Nanobody substitutions against the Bacillus velezensis UPF0342 protein RBAM_010030

This site on RBAM_010030 is a largely helical surface where nonpolar side chains lie among many glutamines and a few charged residues. A binder has to cover the greasy patches without stranding the polar groups beside them, which lose their hydrogen bonds to water when buried.

Target sequence: MAVHFYDAAYDLEKALRNSDEYSRLRGLYDQVNADESAKRMFDNFRNVQLQLQQKQMSGEEITQEEVEQAQKTVALVQQHELISQLMEAEQRMSMLIGELNKIIMKPLEELYGSQQ

Starting nanobody: EVQLVESGGGLVQPGGSLRLSCAASGFYSGNTTDSWVRQAPGKGLEWIGRITGGGSTSYNPSLQSLVTISRDNSKNTLYLQMNSLRAEDTATYYCARRGEIFPYRMYWGQGTTVTVSS

Folding the sequences together gives this model.
């Protein structure tokens, strides 16, 4: 039973929930979902991106028209005040999780060097 | 944020071989899915294949005998080995990395151009 380090993991979860990075992400996410136009735009953008990923993984051809449509959705979300801020908050959260992973992996990195 | 830079493109004769590299920076991940994709002039995107952090690969069946994808996790670098190149393999080659935290996000390199010509 490895209760000690799971207790530490739950303390980390609590700290994450109280972090500025999470608070900003949650606030922007709620604002986008409360704005019907922003919500539709963000949902459409994510769906277009996921569909392109699916085609890439399946080997299906992506037409020039599909590429152009995807580029338009990227441009729309980048110009949108709330959505662009939400995506920036997502990027900051990804960076935070990356730094936490580095801390967790440090003993193994020290043992094996840069092979990890 | 993840940044990807392709290199190794250039002019090569038909029947030749070429190895492309994709150096990644930013967030560490041994569990990402990375892909190679190409775009011939005037054509859509063609998927070449993917590799997981654990080294499992999957390829476009039409290219499977000509390409090998590998990665070196210690250098955060993805490779594409291409053999028996033909004029129709002329394209811009891109690497892409799927977001771990937000899977809809894909990080793309700027591409490296391969020209197969006599």
């Amino acid at each position: 039973m490895a209760v000690h380090f799971y207790d530490a993991a739950y303390d980390l979860e609590k700290a994450l929930r109280n972090s500025d990075e999470y608070s900003r992400l949650r606030g922007l996410y709620d604002q986008v979902n409360a704005d019907e136009s922003a919500k539709r735009m963000f949902d459409n953008f994510r769906n277009v991106q996921l569909q392109l990923q699916q085609k890439q993984m399946s080997g299906e051809e992506i037409t020039q028209e599909e590429v152009e449509q995807a580029q338009k959705t990227v441009a729309l979300v980048q110009q949108h005040e709330l959505i662009s801020q939400l995506m920036e908050a997502e990027q900051r959260m990804s960076m935070l999780i990356g730094e936490l992973n580095k801390i967790i992996m440090k003993p193994l990195e020290e043992l094996y060097g840069s092979q990890q | 944020e993840v940044q990807l830079v392709e290199s190794g493109g250039g002019l090569v004769q038909p029947g030749g071989s070429l190895r492309l590299s994709c150096a990644a920076s930013g967030f560490y991940s041994g569990n990402t899915t990375d892909s190679w994709v190409r775009q011939a002039p005037g054509k859509g995107l063609e998927w070449i294949g993917r590799i997981t952090g654990g080294g499992s690969t999957s390829y476009n069946p039409s290219l499977q005998s000509l390409v090998t994808i590998s990665r070196d996790n210690s250098k955060n670098t993805l490779y594409l080995q291409m053999n028996s190149l033909r004029a129709e393999d002329t394209a811009t080659y891109y690497c892409a990395r799927r977001g771990e935290i937000f899977p809809y996000r894909m990080y793309w390199g700027q591409g490296t151009t391969v020209t197969v010509s006599s």

Nothing here has been assayed: structures and effects on binding alike are a model's predictions. Numbering is sequential along each chain and follows no antibody scheme. Each mutant is compared with the parent, meaning the best design so far.

For the G30Y/S58A mutant, predicted affinity stays level, and the parent is kept. Position 30 in CDR1 makes no steady contact as glycine or tyrosine. In CDR2, Ala58 only grazes target Gln56 and Gly59, where serine had no lasting partner. The pose shifts, with framework Trp47 losing target Gln56 and Met57 while CDR1 Thr33 picks up Met57, so gains and losses may cancel.

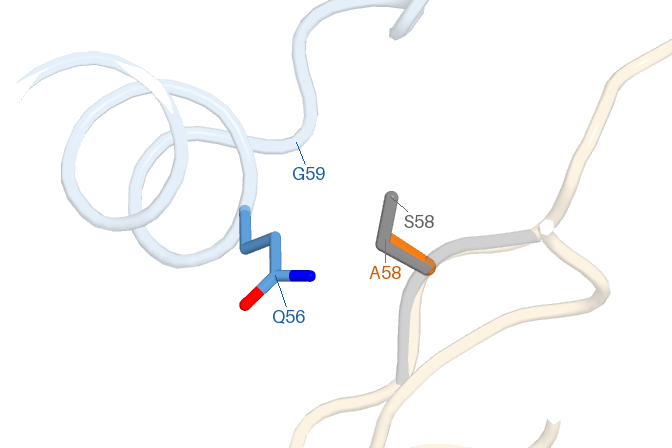
S58A near target Gln56 and Gly59, with the old binder laid onto the new pose, the old side chain gray, the new one orange and target residues blue. In every panel, a dashed line is a polar contact in that particular model; the discussion ignores those that don't recur across predictions.

I101T/P103L appears strongly detrimental to predicted binding. In the parent's CDR3, Ile101 rests against target Ser94 and Ile97, and the Pro103 backbone hydrogen-bonds to target Gln53. The mutant has no reliable pose. Threonine makes a nonpolar contact more polar, and leucine removes proline's restraint on the loop, so either could be responsible.

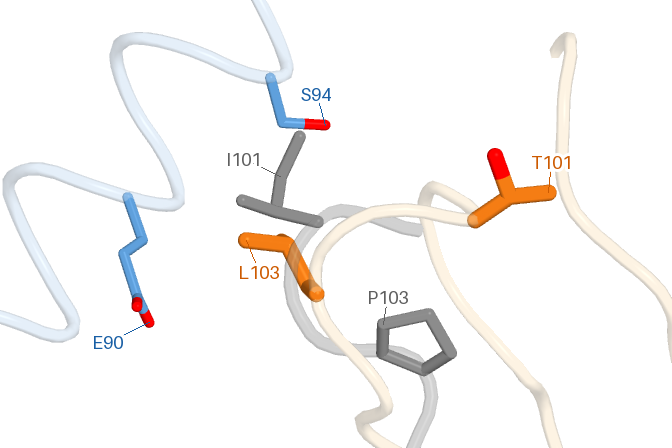
I101T/P103L with target Glu90 and Ser94, the old binder laid onto the new pose.

Computed against the parent, P103E is flat for binding. Glutamate keeps the backbone hydrogen bond to target Gln53, which needs no particular side chain. Proline therefore seems dispensable in this parent, though leucine need not be equally tolerated.

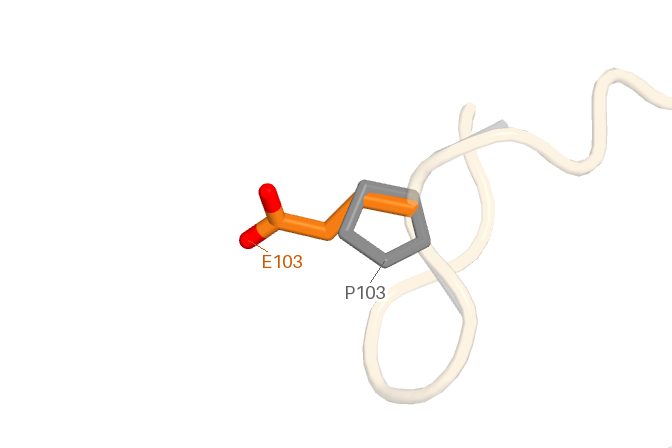
Close-up of P103E, with no target residue near enough to draw.

For R98G/R105M, modelled affinity falls sharply, and the binder cannot be placed with confidence. Of these CDR3 arginines, Arg98 only brushes target Gln53, whereas Arg105 forms a salt bridge with target Glu90 and a hydrogen bond to the target's Met87 backbone. Arg105 looks like the greater loss, but this pair cannot establish that.

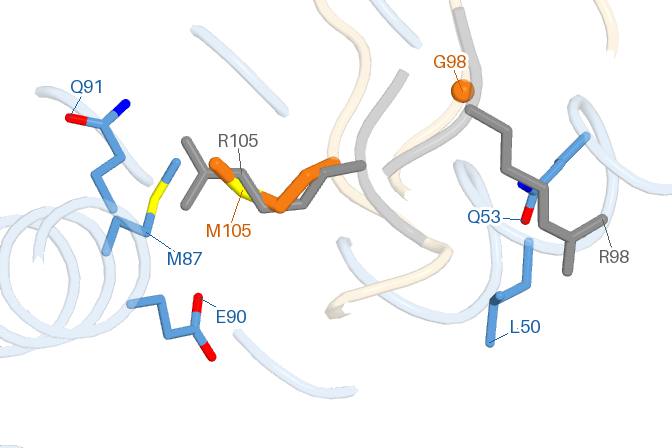
R98G/R105M among target Leu50, Gln53, Met87, Glu90 and Gln91.

F102T appears detrimental to binding in the model. Phe102 in CDR3 lies against target Glu90 and Met93, while threonine reaches only Glu90. The short side chain probably cannot replace the broad nonpolar face that a phenyl ring offers methionine.

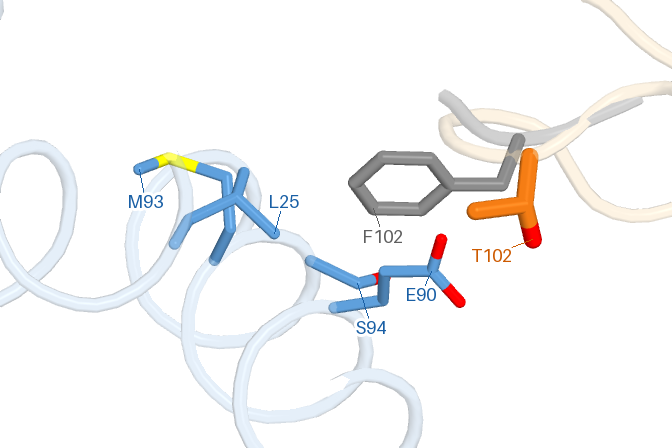
F102T with target Leu25, Glu90, Met93 and Ser94.

The computed outcome of I101V is positive for binding, and this mutant becomes the parent. Valine touches target Ser94 and Ile97 just as isoleucine does, so the local contacts do not explain the gain. Being one carbon smaller may let CDR3 settle differently. Elsewhere, binder Phe27 now reaches target Lys102, and framework Gln39 hydrogen-bonds to target Gln64.

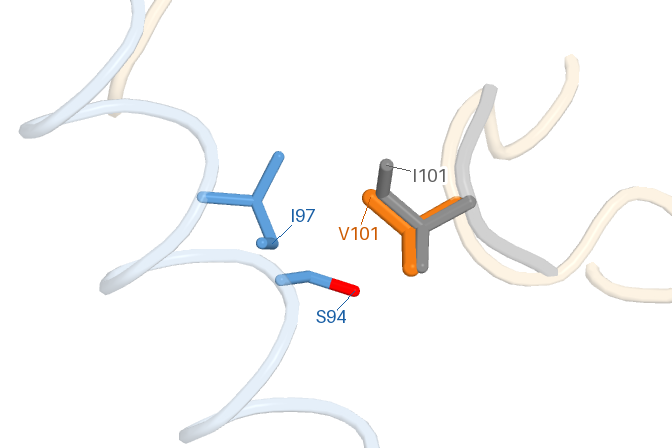
I101V beside target Ser94 and Ile97.

For R105M alone, predicted affinity falls far below that of the new parent. Methionine lies against target Glu90 and Gln91 but supplies neither arginine's salt bridge to Glu90 nor its hydrogen bond to the Met87 backbone. The pose shifts, and binder Phe27 leaves target Gly98. Arginine's polar bonds seem to anchor the parent's arrangement.

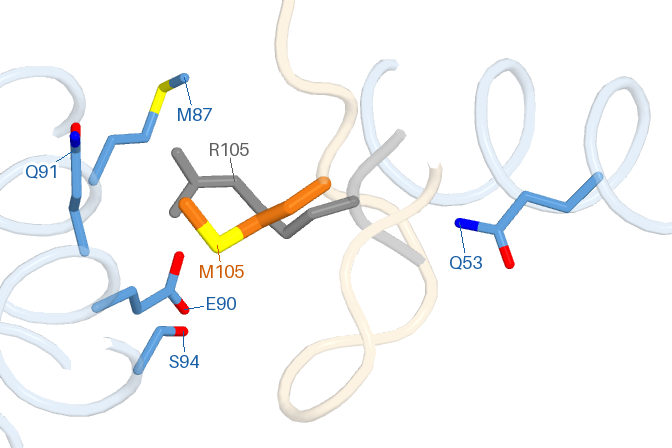
R105M among target Gln53, Met87, Glu90, Gln91 and Ser94.

Y107N appears harmful to modelled binding. Tyr107 in CDR3 hydrogen-bonds to target Gln91, whereas asparagine holds no steady contact and the binder moves. An amide can form such bonds, so the likely shortfall is reach.

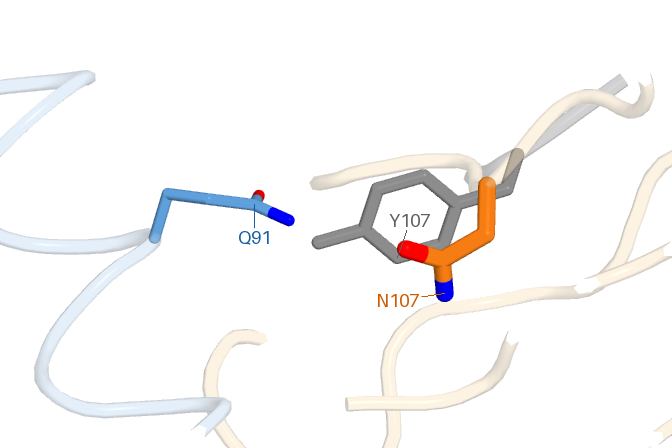
Y107N near target Gln91.

Computed against the parent, G99D/R105M is positive for binding, and both substitutions are carried forward. In CDR3, Gly99 has no steady partner, but Asp99 hydrogen-bonds to target Ser94. Met105 again trades arginine's polar bonds for packing against target Glu90 and Gln91. The pose shifts, bringing CDR1 Ser29 and Asn31 onto target Met95 and Gly98. Because R105M alone fares badly in the same parent, the rescue traces to G99D, perhaps because its carboxylate secures the new arrangement. Whether aspartate would also help alongside Arg105 is untested.

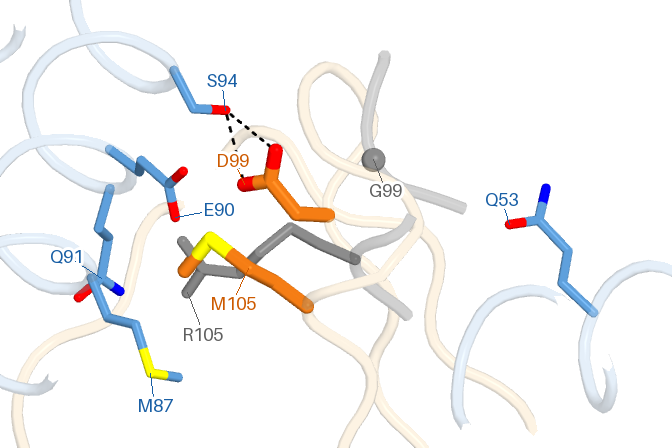
G99D/R105M among target Gln53, Met87, Glu90, Gln91 and Ser94.

For M106E, expected affinity stays level, and methionine is retained. This CDR3 position keeps its backbone hydrogen bond to target Gln49, and glutamate adds packing and a hydrogen bond with target Gln53. The cost of stripping water from a carboxylate may offset that gain, as may the loss of CDR1 contacts with target Met95 and Gly98.

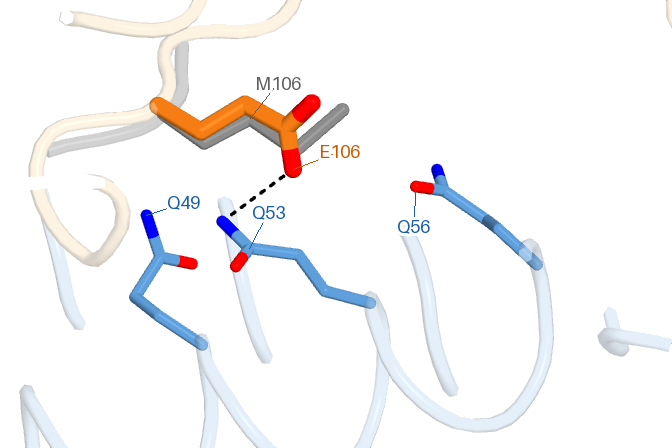
M106E beside target Gln49, Gln53 and Gln56.

F102K/M106Q appears severely detrimental to predicted binding, leaving no trustworthy pose. The parent's Phe102 covers target Glu90, Met93 and Ser94, while its Met106 bonds to target Gln49 through the backbone. Since position 106 tolerates glutamate, replacing the ring with a charged lysine is the likelier cause, although neither substitution is isolated.

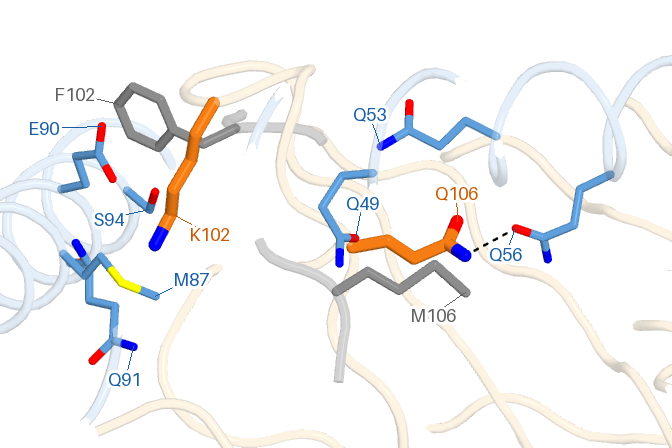
F102K/M106Q with target Gln49, Gln53, Gln56, Met87, Glu90, Gln91 and Ser94.

The computed effect of M105Q is slightly positive for binding, and it becomes the parent. Where methionine merely leans on target Glu90 and Gln91, glutamine hydrogen-bonds to both. It also contacts target Met87 and restores the bond to that backbone which arginine made. An amide of similar length to methionine seems better matched to these polar neighbors.

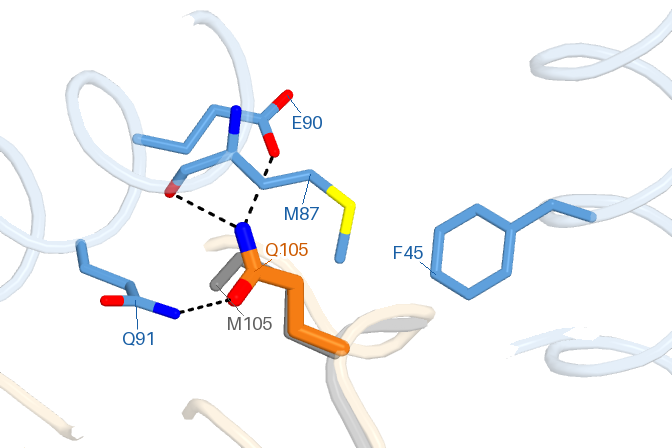
M105Q among target Phe45, Met87, Glu90 and Gln91.

For F27L, predicted affinity holds level, and the parent stands. Phe27 in CDR1 touches target Gln91, and leucine extends that contact to Glu88 and Arg92. However, binder Ser29 loses its packing against target Ser94 and Met95, which suggests that contact is simply redistributed.

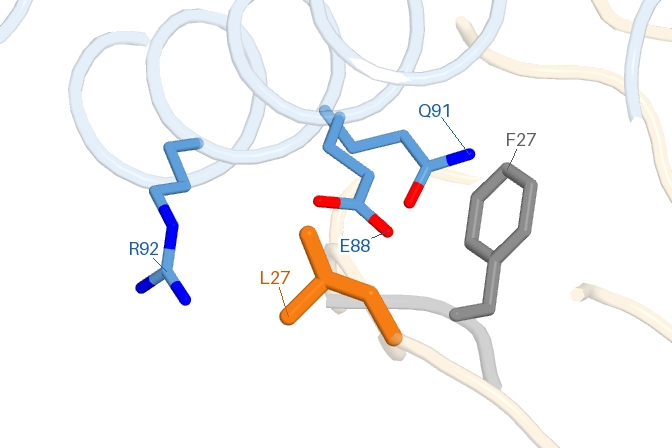
F27L beside target Glu88, Gln91 and Arg92.

F102H appears highly detrimental to binding in the model. Phenylalanine's seat on target Glu90, Met93 and Ser94 gives way to a complex too uncertain to interpret. Histidine is aromatic but smaller and more polar, which suggests that this position needs hydrophobic bulk and that a flat ring alone is insufficient.

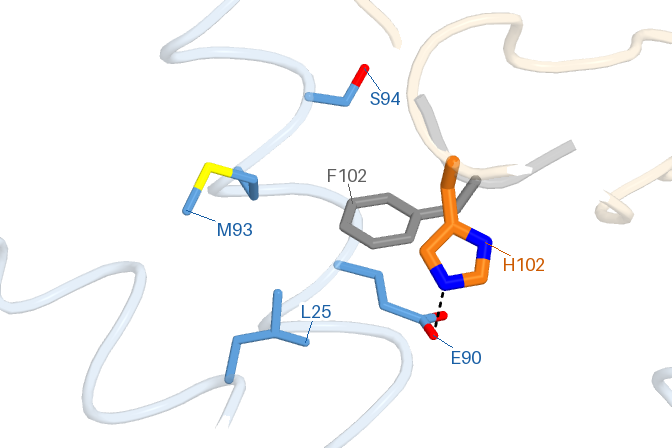
F102H with target Leu25, Glu90, Met93 and Ser94.

Computed on its own, R98G is flat for binding and is not kept. Arginine's packing against target Gln53 disappears, while CDR1 Tyr28 gains hydrogen bonds to target Glu88 and Arg92, possibly compensating. This fits the idea that R105M drives the R98G/R105M loss, although the parent has since changed.

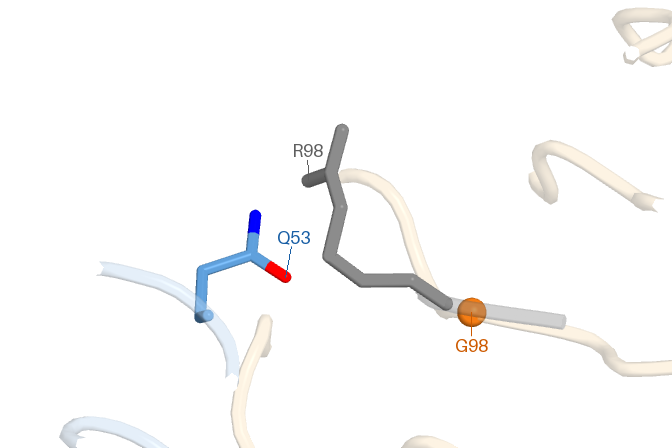
R98G near target Gln53.

For N31T, modelled affinity falls slightly. Asn31 in CDR1 hydrogen-bonds to both the backbone and side chain of target Ser94 and rests on target Gly98. Threonine only skims these residues, probably because its short, branched side chain cannot reproduce the amide's geometry.

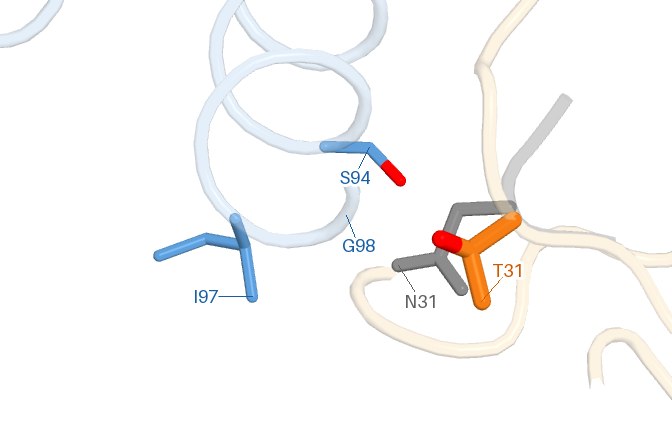
N31T beside target Ser94, Ile97 and Gly98.

N31F appears inconsequential for predicted binding, so asparagine stays. Phenylalanine gives up the hydrogen bonds to target Ser94 but spreads across target Ile97, Gly98 and Asn101. Glycine leaves room on a helix surface, and covering it with a ring may repay the lost bonds.

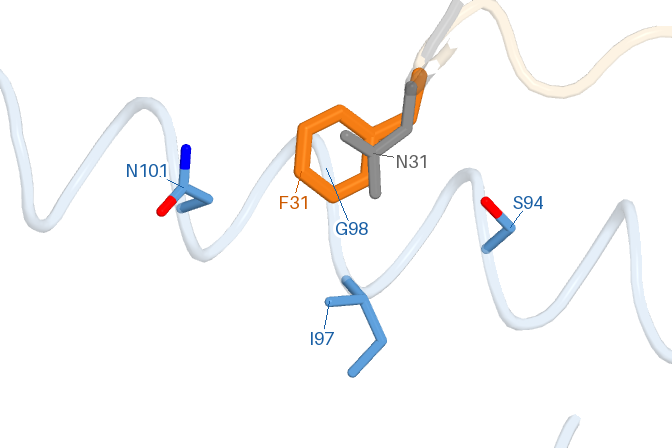
N31F with target Ser94, Ile97, Gly98 and Asn101.

The best design overall is G99D/I101V/R105Q relative to the start. It is predicted to bind far better than the starting nanobody, with a confidently modelled interface.

Final nanobody: EVQLVESGGGLVQPGGSLRLSCAASGFYSGNTTDSWVRQAPGKGLEWIGRITGGGSTSYNPSLQSLVTISRDNSKNTLYLQMNSLRAEDTATYYCARRDEVFPYQMYWGQGTTVTVSS

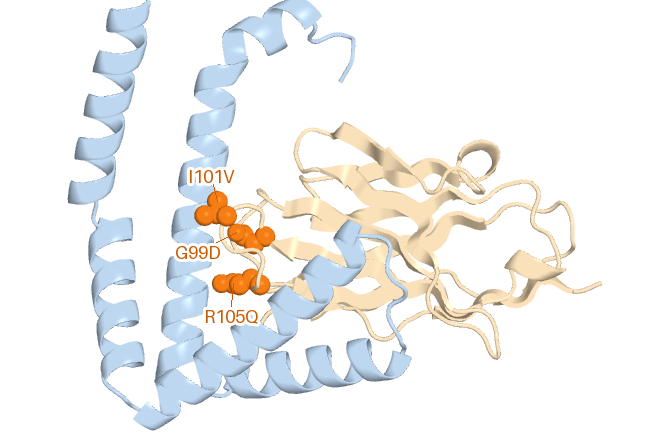
The whole final complex, with the target pale blue, the binder pale orange and side chains that differ from the start as orange spheres.

The predictions favor a CDR3 that combines nonpolar packing with well-placed hydrogen bonds along the target helix from Met87 to Ile97. On the binder, that means phenylalanine at 102 against target Met93, a compact valine at 101 against target Ile97, and aspartate at 99 to accept a hydrogen bond from target Ser94. Position 105 favors a long hydrogen-bond donor that reaches target Glu90 and the Met87 backbone, as glutamine does when Asp99 is present. In CDR1, position 31 accepts either a hydrogen-bonding amide or a broad ring.

Binder Tyr104 sits against target Phe42, Phe45, Arg46 and Leu50 and bonds to target Glu90, while framework Leu45 and Trp108 cover the region around target Val67. These look important but are untested by substitution. Binder positions 27, 98, 103 and 106 each tolerate the single substitution tried, without predicted gain. The predictions argue against small or polar residues at 102, methionine at 105 without Asp99, asparagine in place of Tyr107 and, more mildly, threonine at 31.